# Designing a nanobody against an actinomycete sulfurtransferase

The target is a sulfurtransferase from Actinomycetes: MGADALERVAVVVDARAPERFRGEAEPVDPVAGHVPGAVNVDTARNLDNHGHFRGAAELRELYAGVGATEGADVAAYCGSGVTATHDILAMEVAGIHSALFASSWSGWVADPEHPVERG

The starting nanobody, numbered sequentially along its chain: QVQLVETGGGLVQTGGSLRLSCKASGRTNRIKKMGWFRQAPGKERDFVAKISVAGGTTTYADSVKGRFTISRDNASNMVYLLMNNLKPEDTAVYYCAALHIFSSRPFTADGSSYWGQGTQVTVSS

Co-folded model of the target and the binder:
Amino acid sequence: MGADALERVAVVVDARAPERFRGEAEPVDPVAGHVPGAVNVDTARNLDNHGHFRGAAELRELYAGVGATEGADVAAYCGSGVTATHDILAMEVAGIHSALFASSWSGWVADPEHPVERG
Amino acid sequence: QVQLVETGGGLVQTGGSLRLSCKASGRTNRIKKMGWFRQAPGKERDFVAKISVAGGTTTYADSVKGRFTISRDNASNMVYLLMNNLKPEDTAVYYCAALHIFSSRPFTADGSSYWGQGTQVTVSS
């Protein structure tokens, strides 16, 4: 995703567990928290009780609840860039196109000039 | 999605002082750097000063070091440029600029994400 595309992103989805998002636990990186303005959808929320992706309508409602809708510019990240693809695939099932912020939390906090939010 | 509005420009005598203000509004949590550029007639837009949102690190152009001070009020999303010991060479339109948190571009005239409309500063002899 090019620089212009990232700057137009309306919704940034953090795919990590809620405690990492809130800054309550950070077992990997030196700084706890999340990208300013990000919303949290843990990958576990994409799955039903049997470990299958939820249906398109349910996923659409889930992501609409955090502002991620069809036609919106959406990006997703996680700790290191791997598990965010789970949220991206779930959004594709819901008809929502999104891009991967591949460097993710680890890449974000590697630059000390990047601001951080907690809570 | 971020709007920048400058105020505080005007006419001042050589050796005088002026404080510019820039109010950021909208999605201000999408900003990682803010600062000032200036453009004199017939010249390119030149860097003046910048401040990082994280940690408040400041950088100045050599031509203004020791005379200008940039500061930021996080609560109000205001950035200020205090200009002391003004010279006729400082005469320009001053622009507030901001760099998006996702931008990989340097904070330059070509790389900045958001711009204000500018405020005129005129330094008379």

Nothing here is measured: all structures and effects on binding come from computational prediction.

## Round 1: positions 29 and 54

What happens when the binder changes asparagine 29 to serine and alanine 54 to tyrosine? Asn29, in the binding loop CDR1, grazes the target's Pro36, Gly37 and Glu117. Ala54, in CDR2, rests against target Glu113.

Prediction: Binding is expected to be much weaker, so the starting design remains the current lead. The variant cannot be placed reliably on the target. A tyrosine ring may be too large for alanine's space, though either mutation could be responsible.

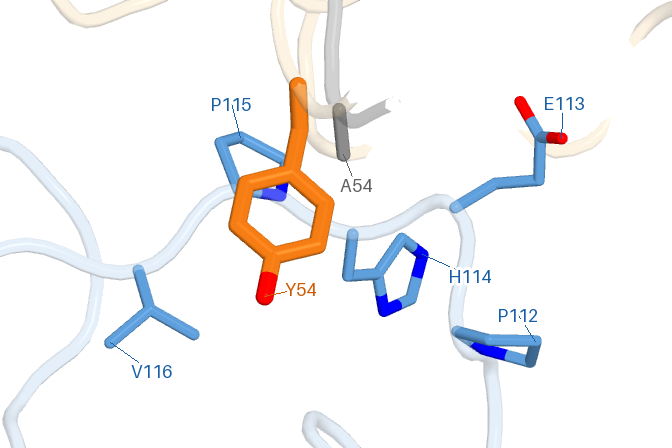
Alanine 54 to tyrosine beside target Glu113 and Pro115, with the old side chain gray, the new one orange and target residues blue. Throughout, dashed lines are the polar contacts of just the one model drawn; only those that persist from model to model count as bonds in the text.

## Round 2: positions 31 and 102

How does the binder respond to isoleucine 31 to glycine with phenylalanine 102 to leucine? Ile31 in CDR1 only brushes target Pro115, while Phe102 in CDR3 nestles among the target's Leu6, Val12, Val35, Phe101 and Trp108.

Prediction: The pair is predicted to be very harmful and is dropped. No dependable binding position emerges. Leucine may underfill this hydrophobic pocket, and glycine may loosen CDR1.

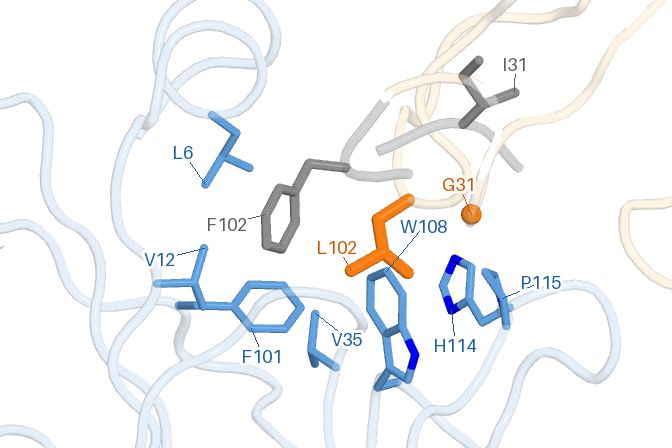
Phenylalanine 102 to leucine and isoleucine 31 to glycine, overlaid on the earlier pose near target Phe101, Trp108 and Pro115.

## Round 3: positions 29 and 100

What follows from asparagine 29 to valine and histidine 100 to tyrosine? Binder Asn29 lies lightly against target Pro36, Gly37 and Glu117. His100 in CDR3 leans on target Glu7 and hydrogen-bonds to its backbone.

Prediction: Predicted binding is far weaker, and the current lead stays. The variant's placement is uncertain, but the longer tyrosine might be unable to reproduce histidine's backbone bond.

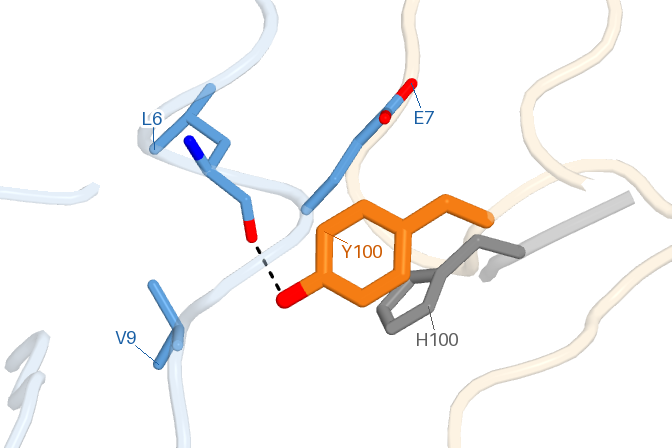
Histidine 100 to tyrosine near target Leu6, Glu7 and Val9.

## Round 4: positions 53 and 103

What about valine 53 to isoleucine and serine 103 to phenylalanine? The binder's Val53, in CDR2, skims target Pro115, and its Ser103, in CDR3, hydrogen-bonds to target Glu7.

Prediction: These mutations are set aside, with much weaker predicted binding and no trustworthy model of the complex. Phenylalanine is the likelier cause, since it replaces a hydroxyl with a bulky ring that cannot donate the same bond.

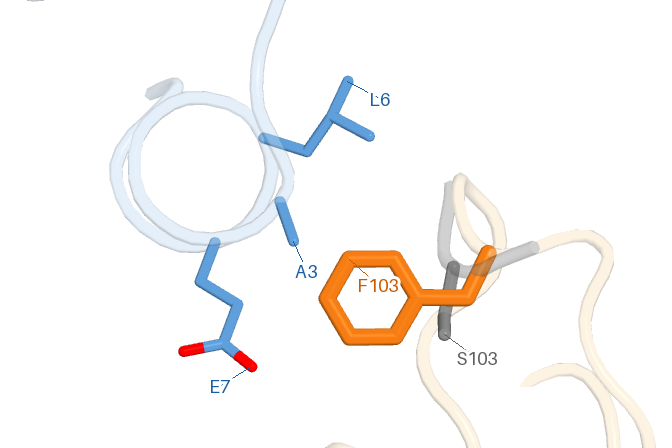
Serine 103 to phenylalanine near target Ala3, Leu6 and Glu7.

## Round 5: positions 103 and 113

How do serine 103 to aspartate and serine 113 to arginine fare? Both binder serines belong to CDR3 and face target Glu7, Ser103 with a hydrogen bond and Ser113 with only marginal contact.

Prediction: Together they are predicted to be very harmful, leaving the current lead in place. The variant finds no convincing position. Aspartate would put a negative charge beside the negative Glu7, so repulsion is a plausible cause.

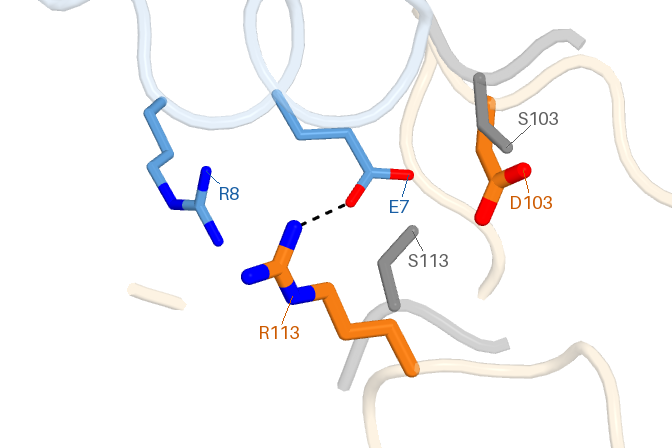
Serine 103 to aspartate and serine 113 to arginine near target Glu7 and Arg8.

## Round 6: positions 55 and 114

What is the effect of glycine 55 to arginine and tyrosine 114 to tryptophan? Neither the binder's Gly55, in CDR2, nor its Tyr114, in CDR3, touches the target consistently.

Prediction: Predicted binding is stronger, and this variant becomes the current lead. Arg55 now lies against target Pro112, while Trp114 still makes no lasting contact. Binder Lys32 loses its hydrogen bond to target His114. Arginine's long chain probably helps by extending the interface, though an indirect contribution from tryptophan remains possible.

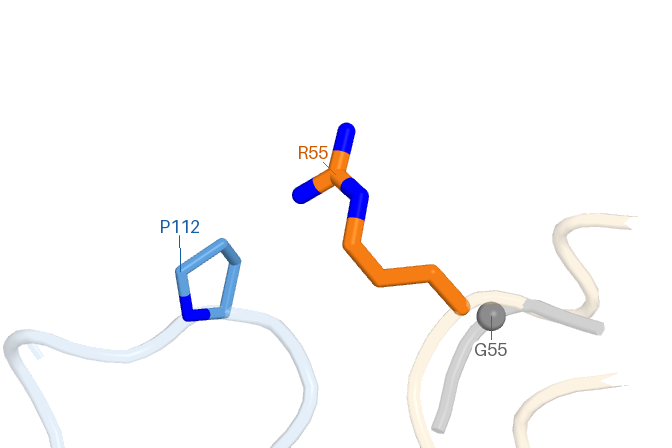
Glycine 55 to arginine beside target Pro112.

## Round 7: positions 30 and 104

What comes of arginine 30 to glycine and serine 104 to phenylalanine? Binder Arg30 in CDR1 hydrogen-bonds to the backbone of target Val9 and Ala10. Ser104 in CDR3 grazes target Ala3 and Asp4.

Prediction: The current lead is kept, because the variant's predicted binding is much weaker and its placement unreliable. Glycine has no side chain to supply arginine's bonds, and phenylalanine may crowd the target's helix.

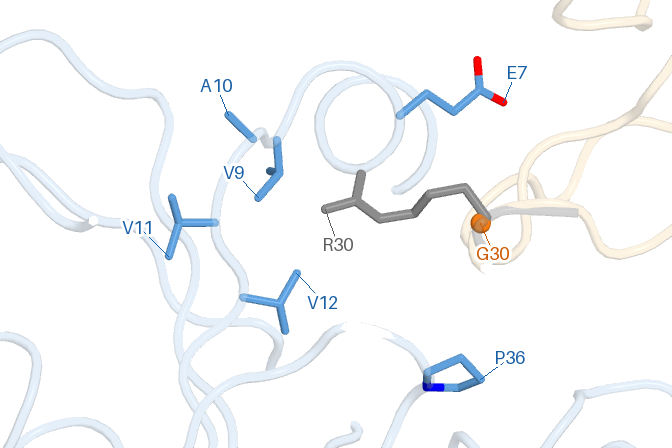
Arginine 30 to glycine near target Val9 and Ala10.

## Round 8: positions 33 and 55

Where do lysine 33 to arginine and arginine 55 to tyrosine take the design? The binder's Lys33, in CDR1, forms a salt bridge with target Glu113, and its Arg55 rests on target Pro112.

Prediction: The pair is predicted to be very harmful and is discarded. Yet Arg33 keeps the salt bridge and Tyr55 still meets Pro112, so the contacts do not explain the result.

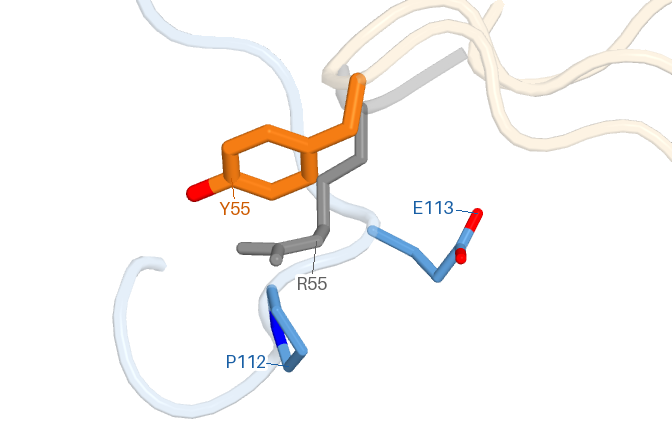
Arginine 55 to tyrosine beside target Pro112 and Glu113.

## Round 9: positions 103 and 113

What if the mutations are serine 103 to glycine and serine 113 to asparagine? Binder Ser103 hydrogen-bonds to target Glu7, which binder Ser113 just reaches.

Prediction: Modelled binding is weaker, so the current lead stands. Gly103 only brushes Glu7, and Asn113 makes no consistent contact. Binder Ser112 gains a hydrogen bond to Glu7, but Arg105 loses its salt bridge there and Phe102 loses touch with target Val35. The serine 103 hydroxyl may help hold CDR3 in position.

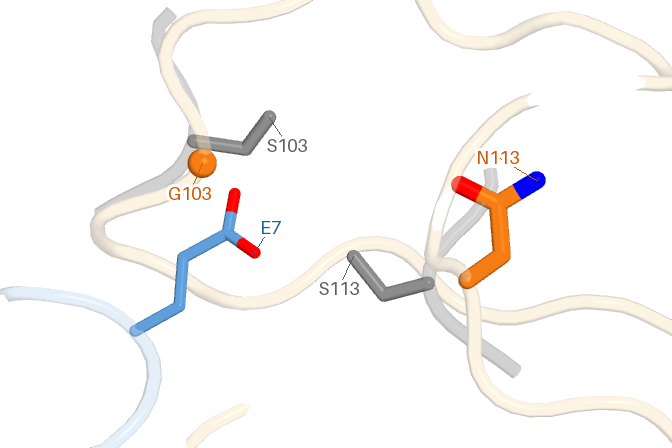
Serine 103 to glycine and serine 113 to asparagine near target Glu7.

## Round 10: positions 29 and 100

How does the design do with asparagine 29 to lysine and histidine 100 to asparagine? In the current lead, Asn29 sits against target Pro36, while His100 contacts target Glu7 and bonds to its backbone.

Prediction: The pair is predicted to be helpful, and both mutations enter the current lead. Lys29 keeps the Pro36 contact and reaches target Glu117 to form a salt bridge. Asn100 stays against Glu7 without the backbone bond, and binder Phe102 loses contact with target Phe101. The new charge pairing is the likeliest source of the gain.

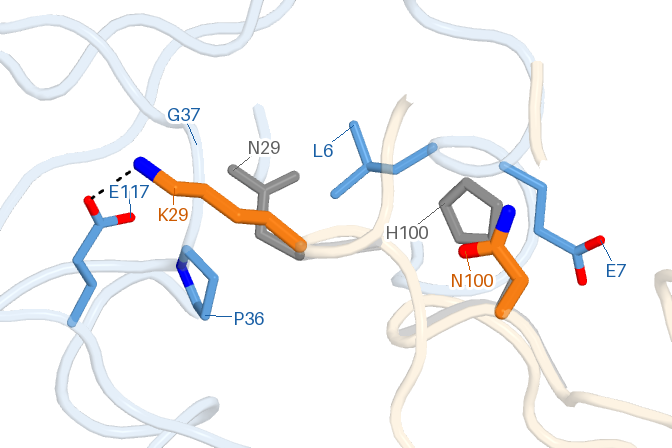
Asparagine 29 to lysine and histidine 100 to asparagine near target Glu7, Pro36 and Glu117.

## Round 11: positions 29 and 100

What do lysine 29 to serine and asparagine 100 to histidine do? Binder Lys29 touches target Pro36 and pairs with Glu117, while Asn100 lies against target Glu7.

Prediction: Binding is computed to be weaker, and the current lead is unchanged. Ser29 reaches only Pro36. His100 regains the backbone bond, binder Ala54 meets target Pro115, and Phe102 trades contact with target Glu7 for Phe101. These gains apparently cannot make up for the lost salt bridge.

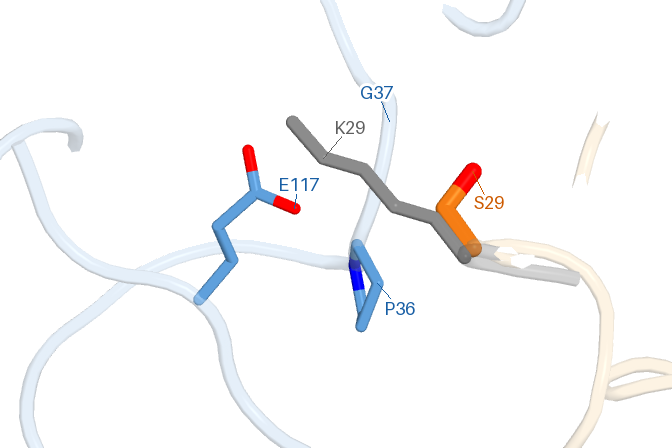
Lysine 29 to serine near target Pro36, Gly37 and Glu117.

## Round 12: positions 32 and 52

What results from lysine 32 to leucine and serine 52 to glycine? The binder's Lys32, in CDR1, rests on target Pro115, and its Ser52, in CDR2, hydrogen-bonds to target Glu113.

Prediction: With stronger predicted binding, this variant takes over as the current lead. Leu32 settles against target His114, and Gly52 only grazes Glu113. Nearby, binder Thr57 gains a hydrogen bond to Glu113, Arg55 leans on that same residue, and Ala54 meets Pro115. Leucine may suit the face of the histidine ring, while glycine may let CDR2 sit closer.

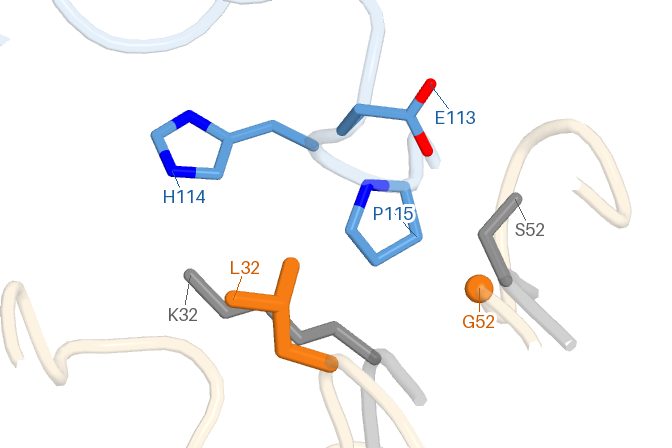
Lysine 32 to leucine and serine 52 to glycine near target Glu113, His114 and Pro115.

## Round 13: positions 31 and 32

What is the outcome of isoleucine 31 to valine and leucine 32 to serine? Binder Ile31 skims target Pro115, and Leu32 lies against target His114.

Prediction: These mutations are predicted to be harmful and are not kept. Val31 brushes Pro115 as isoleucine does, but Ser32 gives up His114 for a faint contact with Pro115. Serine is probably too small and polar to replace leucine.

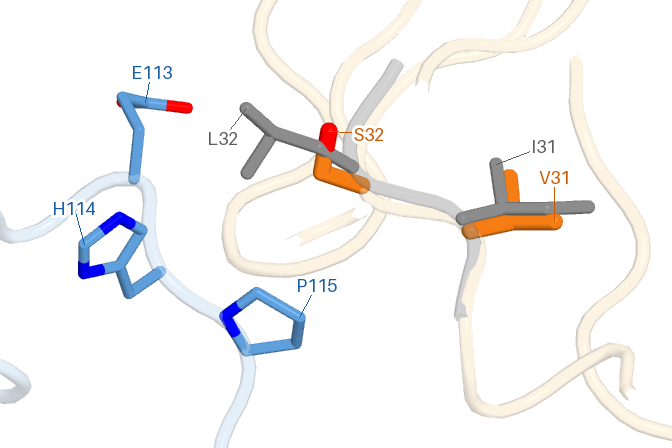
Leucine 32 to serine and isoleucine 31 to valine near target His114 and Pro115.

## Round 14: positions 32 and 103

How does binding respond to leucine 32 to glycine and serine 103 to glycine? The binder's Leu32 contacts target His114, and its Ser103 hydrogen-bonds to target Glu7.

Prediction: Predicted binding is much weaker, so the current lead holds. Gly32 makes no lasting contact, although Gly103 manages a backbone hydrogen bond to Glu7. Removing both side chains probably costs packing and leaves both loops more flexible.

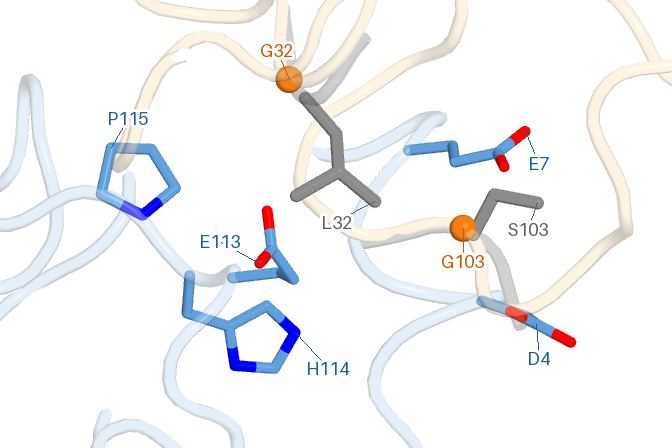
Leucine 32 to glycine and serine 103 to glycine near target His114 and Glu7.

## Round 15: positions 32 and 100

What changes with leucine 32 to glutamine and asparagine 100 to glycine? Binder Leu32 rests on target His114. In the current lead, Asn100 both touches target Glu7 and hydrogen-bonds to its backbone.

Prediction: The variant is passed over, its predicted binding being weaker. Gln32 only skims target Glu113, His114 and Pro115. Gly100 loses consistent contact, and binder Ser103 also loses its bond to Glu7. Polar glutamine may pack less well than leucine, while Asn100 may help support the bonds around Glu7.

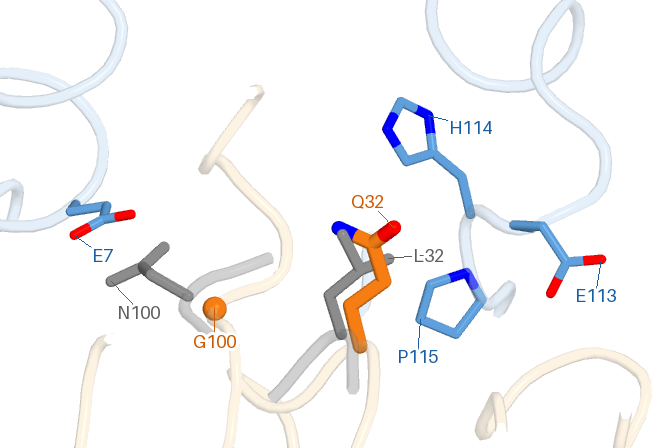
Leucine 32 to glutamine and asparagine 100 to glycine near target His114 and Glu7.

## Round 16: positions 29 and 54

What about lysine 29 to asparagine with alanine 54 to glycine? Binder Lys29 contacts target Pro36 and forms the salt bridge with Glu117. Ala54 fits against target Glu113 and Pro115.

Prediction: The combination is predicted to be harmful, and the current lead remains. Asn29 keeps only Pro36, and Gly54 merely grazes alanine's partners, although binder Val53 now rests on Pro115. Losing the positive charge and the methyl group could each contribute.

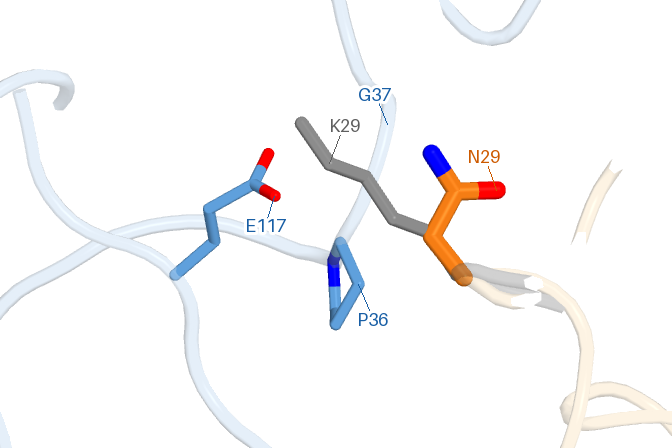
Lysine 29 to asparagine near target Pro36, Gly37 and Glu117.

## Round 17: positions 27 and 102

What follows from arginine 27 to leucine and phenylalanine 102 to leucine? Binder Arg27 in CDR1 lies against target Ala10 and bonds to its backbone. Phe102 contacts the target's Leu6, Glu7, Val12, Val35, Phe101 and Trp108.

Prediction: Far weaker binding is predicted, and neither mutation is kept. Leu27 makes no consistent contact. Leu102 touches target Leu6, Val9 and Phe101 but misses Val12, Val35 and Trp108, while binder Ser103 moves against Glu7. As in round 2, leucine may be too small for the pocket, though the lost arginine could matter too.

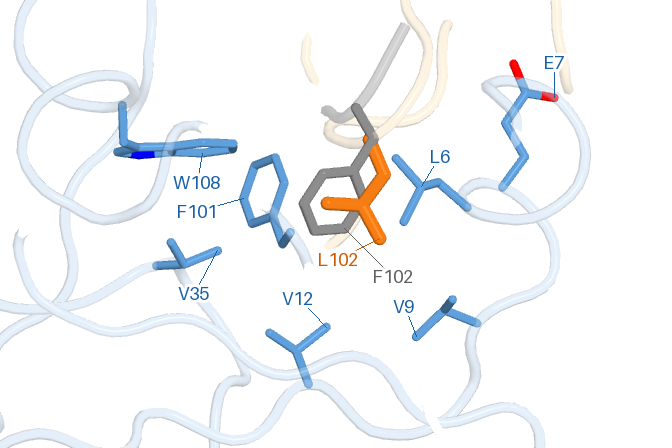
Phenylalanine 102 to leucine among target Leu6, Val9, Val12, Val35, Phe101 and Trp108.

## What this target wants from a binder

The best design is the one from round 12: QVQLVETGGGLVQTGGSLRLSCKASGRTKRILKMGWFRQAPGKERDFVAKIGVARGTTTYADSVKGRFTISRDNASNMVYLLMNNLKPEDTAVYYCAALNIFSSRPFTADGSSWWGQGTQVTVSS

It carries the mutations from rounds 6, 10 and 12: Lys29, Leu32, Gly52, Arg55, Asn100 and Trp114. Its predicted binding is much stronger than the starting design's, and its interface is modelled with confidence.

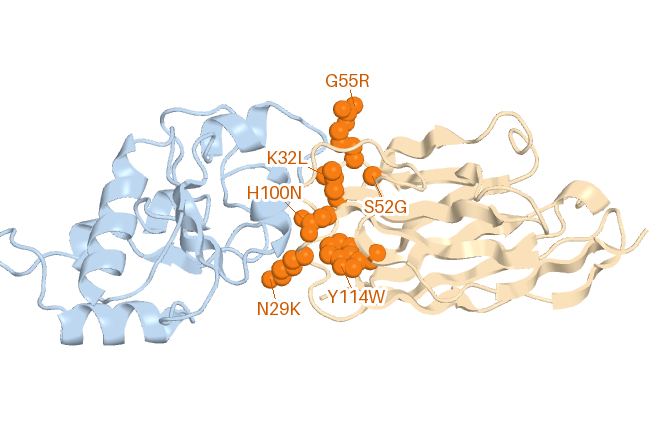
The final complex, with the target pale blue, the binder pale orange and side chains that differ from the start as orange spheres.

Because every round changes two residues, individual preferences are inferences. The predictions favor a large aromatic side chain at binder position 102, filling the pocket formed by target Leu6, Val12, Val35, Phe101 and Trp108. Nonpolar Ile101, Leu32 and Ala54 on the binder extend that packing across the target's Trp108, His114 and Pro115.

Around this core, the predictions favor positive charges and hydrogen-bond donors. Binder Lys29 pairs with target Glu117, Arg55 with Glu113, and Arg105 with Asp4 and Glu7. The binder's Arg27 and Arg30 hold the target backbone at Val9 and Ala10. Compact polar groups suit the glutamates too: binder Asn100 and Ser103 at Glu7, and Thr57 at Glu113, with glycine at 52 perhaps making room.

The predictions argue against bulky rings at binder positions 54, 100 and 103 in place of the smaller residues, against a negative charge facing target Glu7, and against trimming away the side chains that carry the interface at 27, 29, 30, 32, 100, 102 and 103.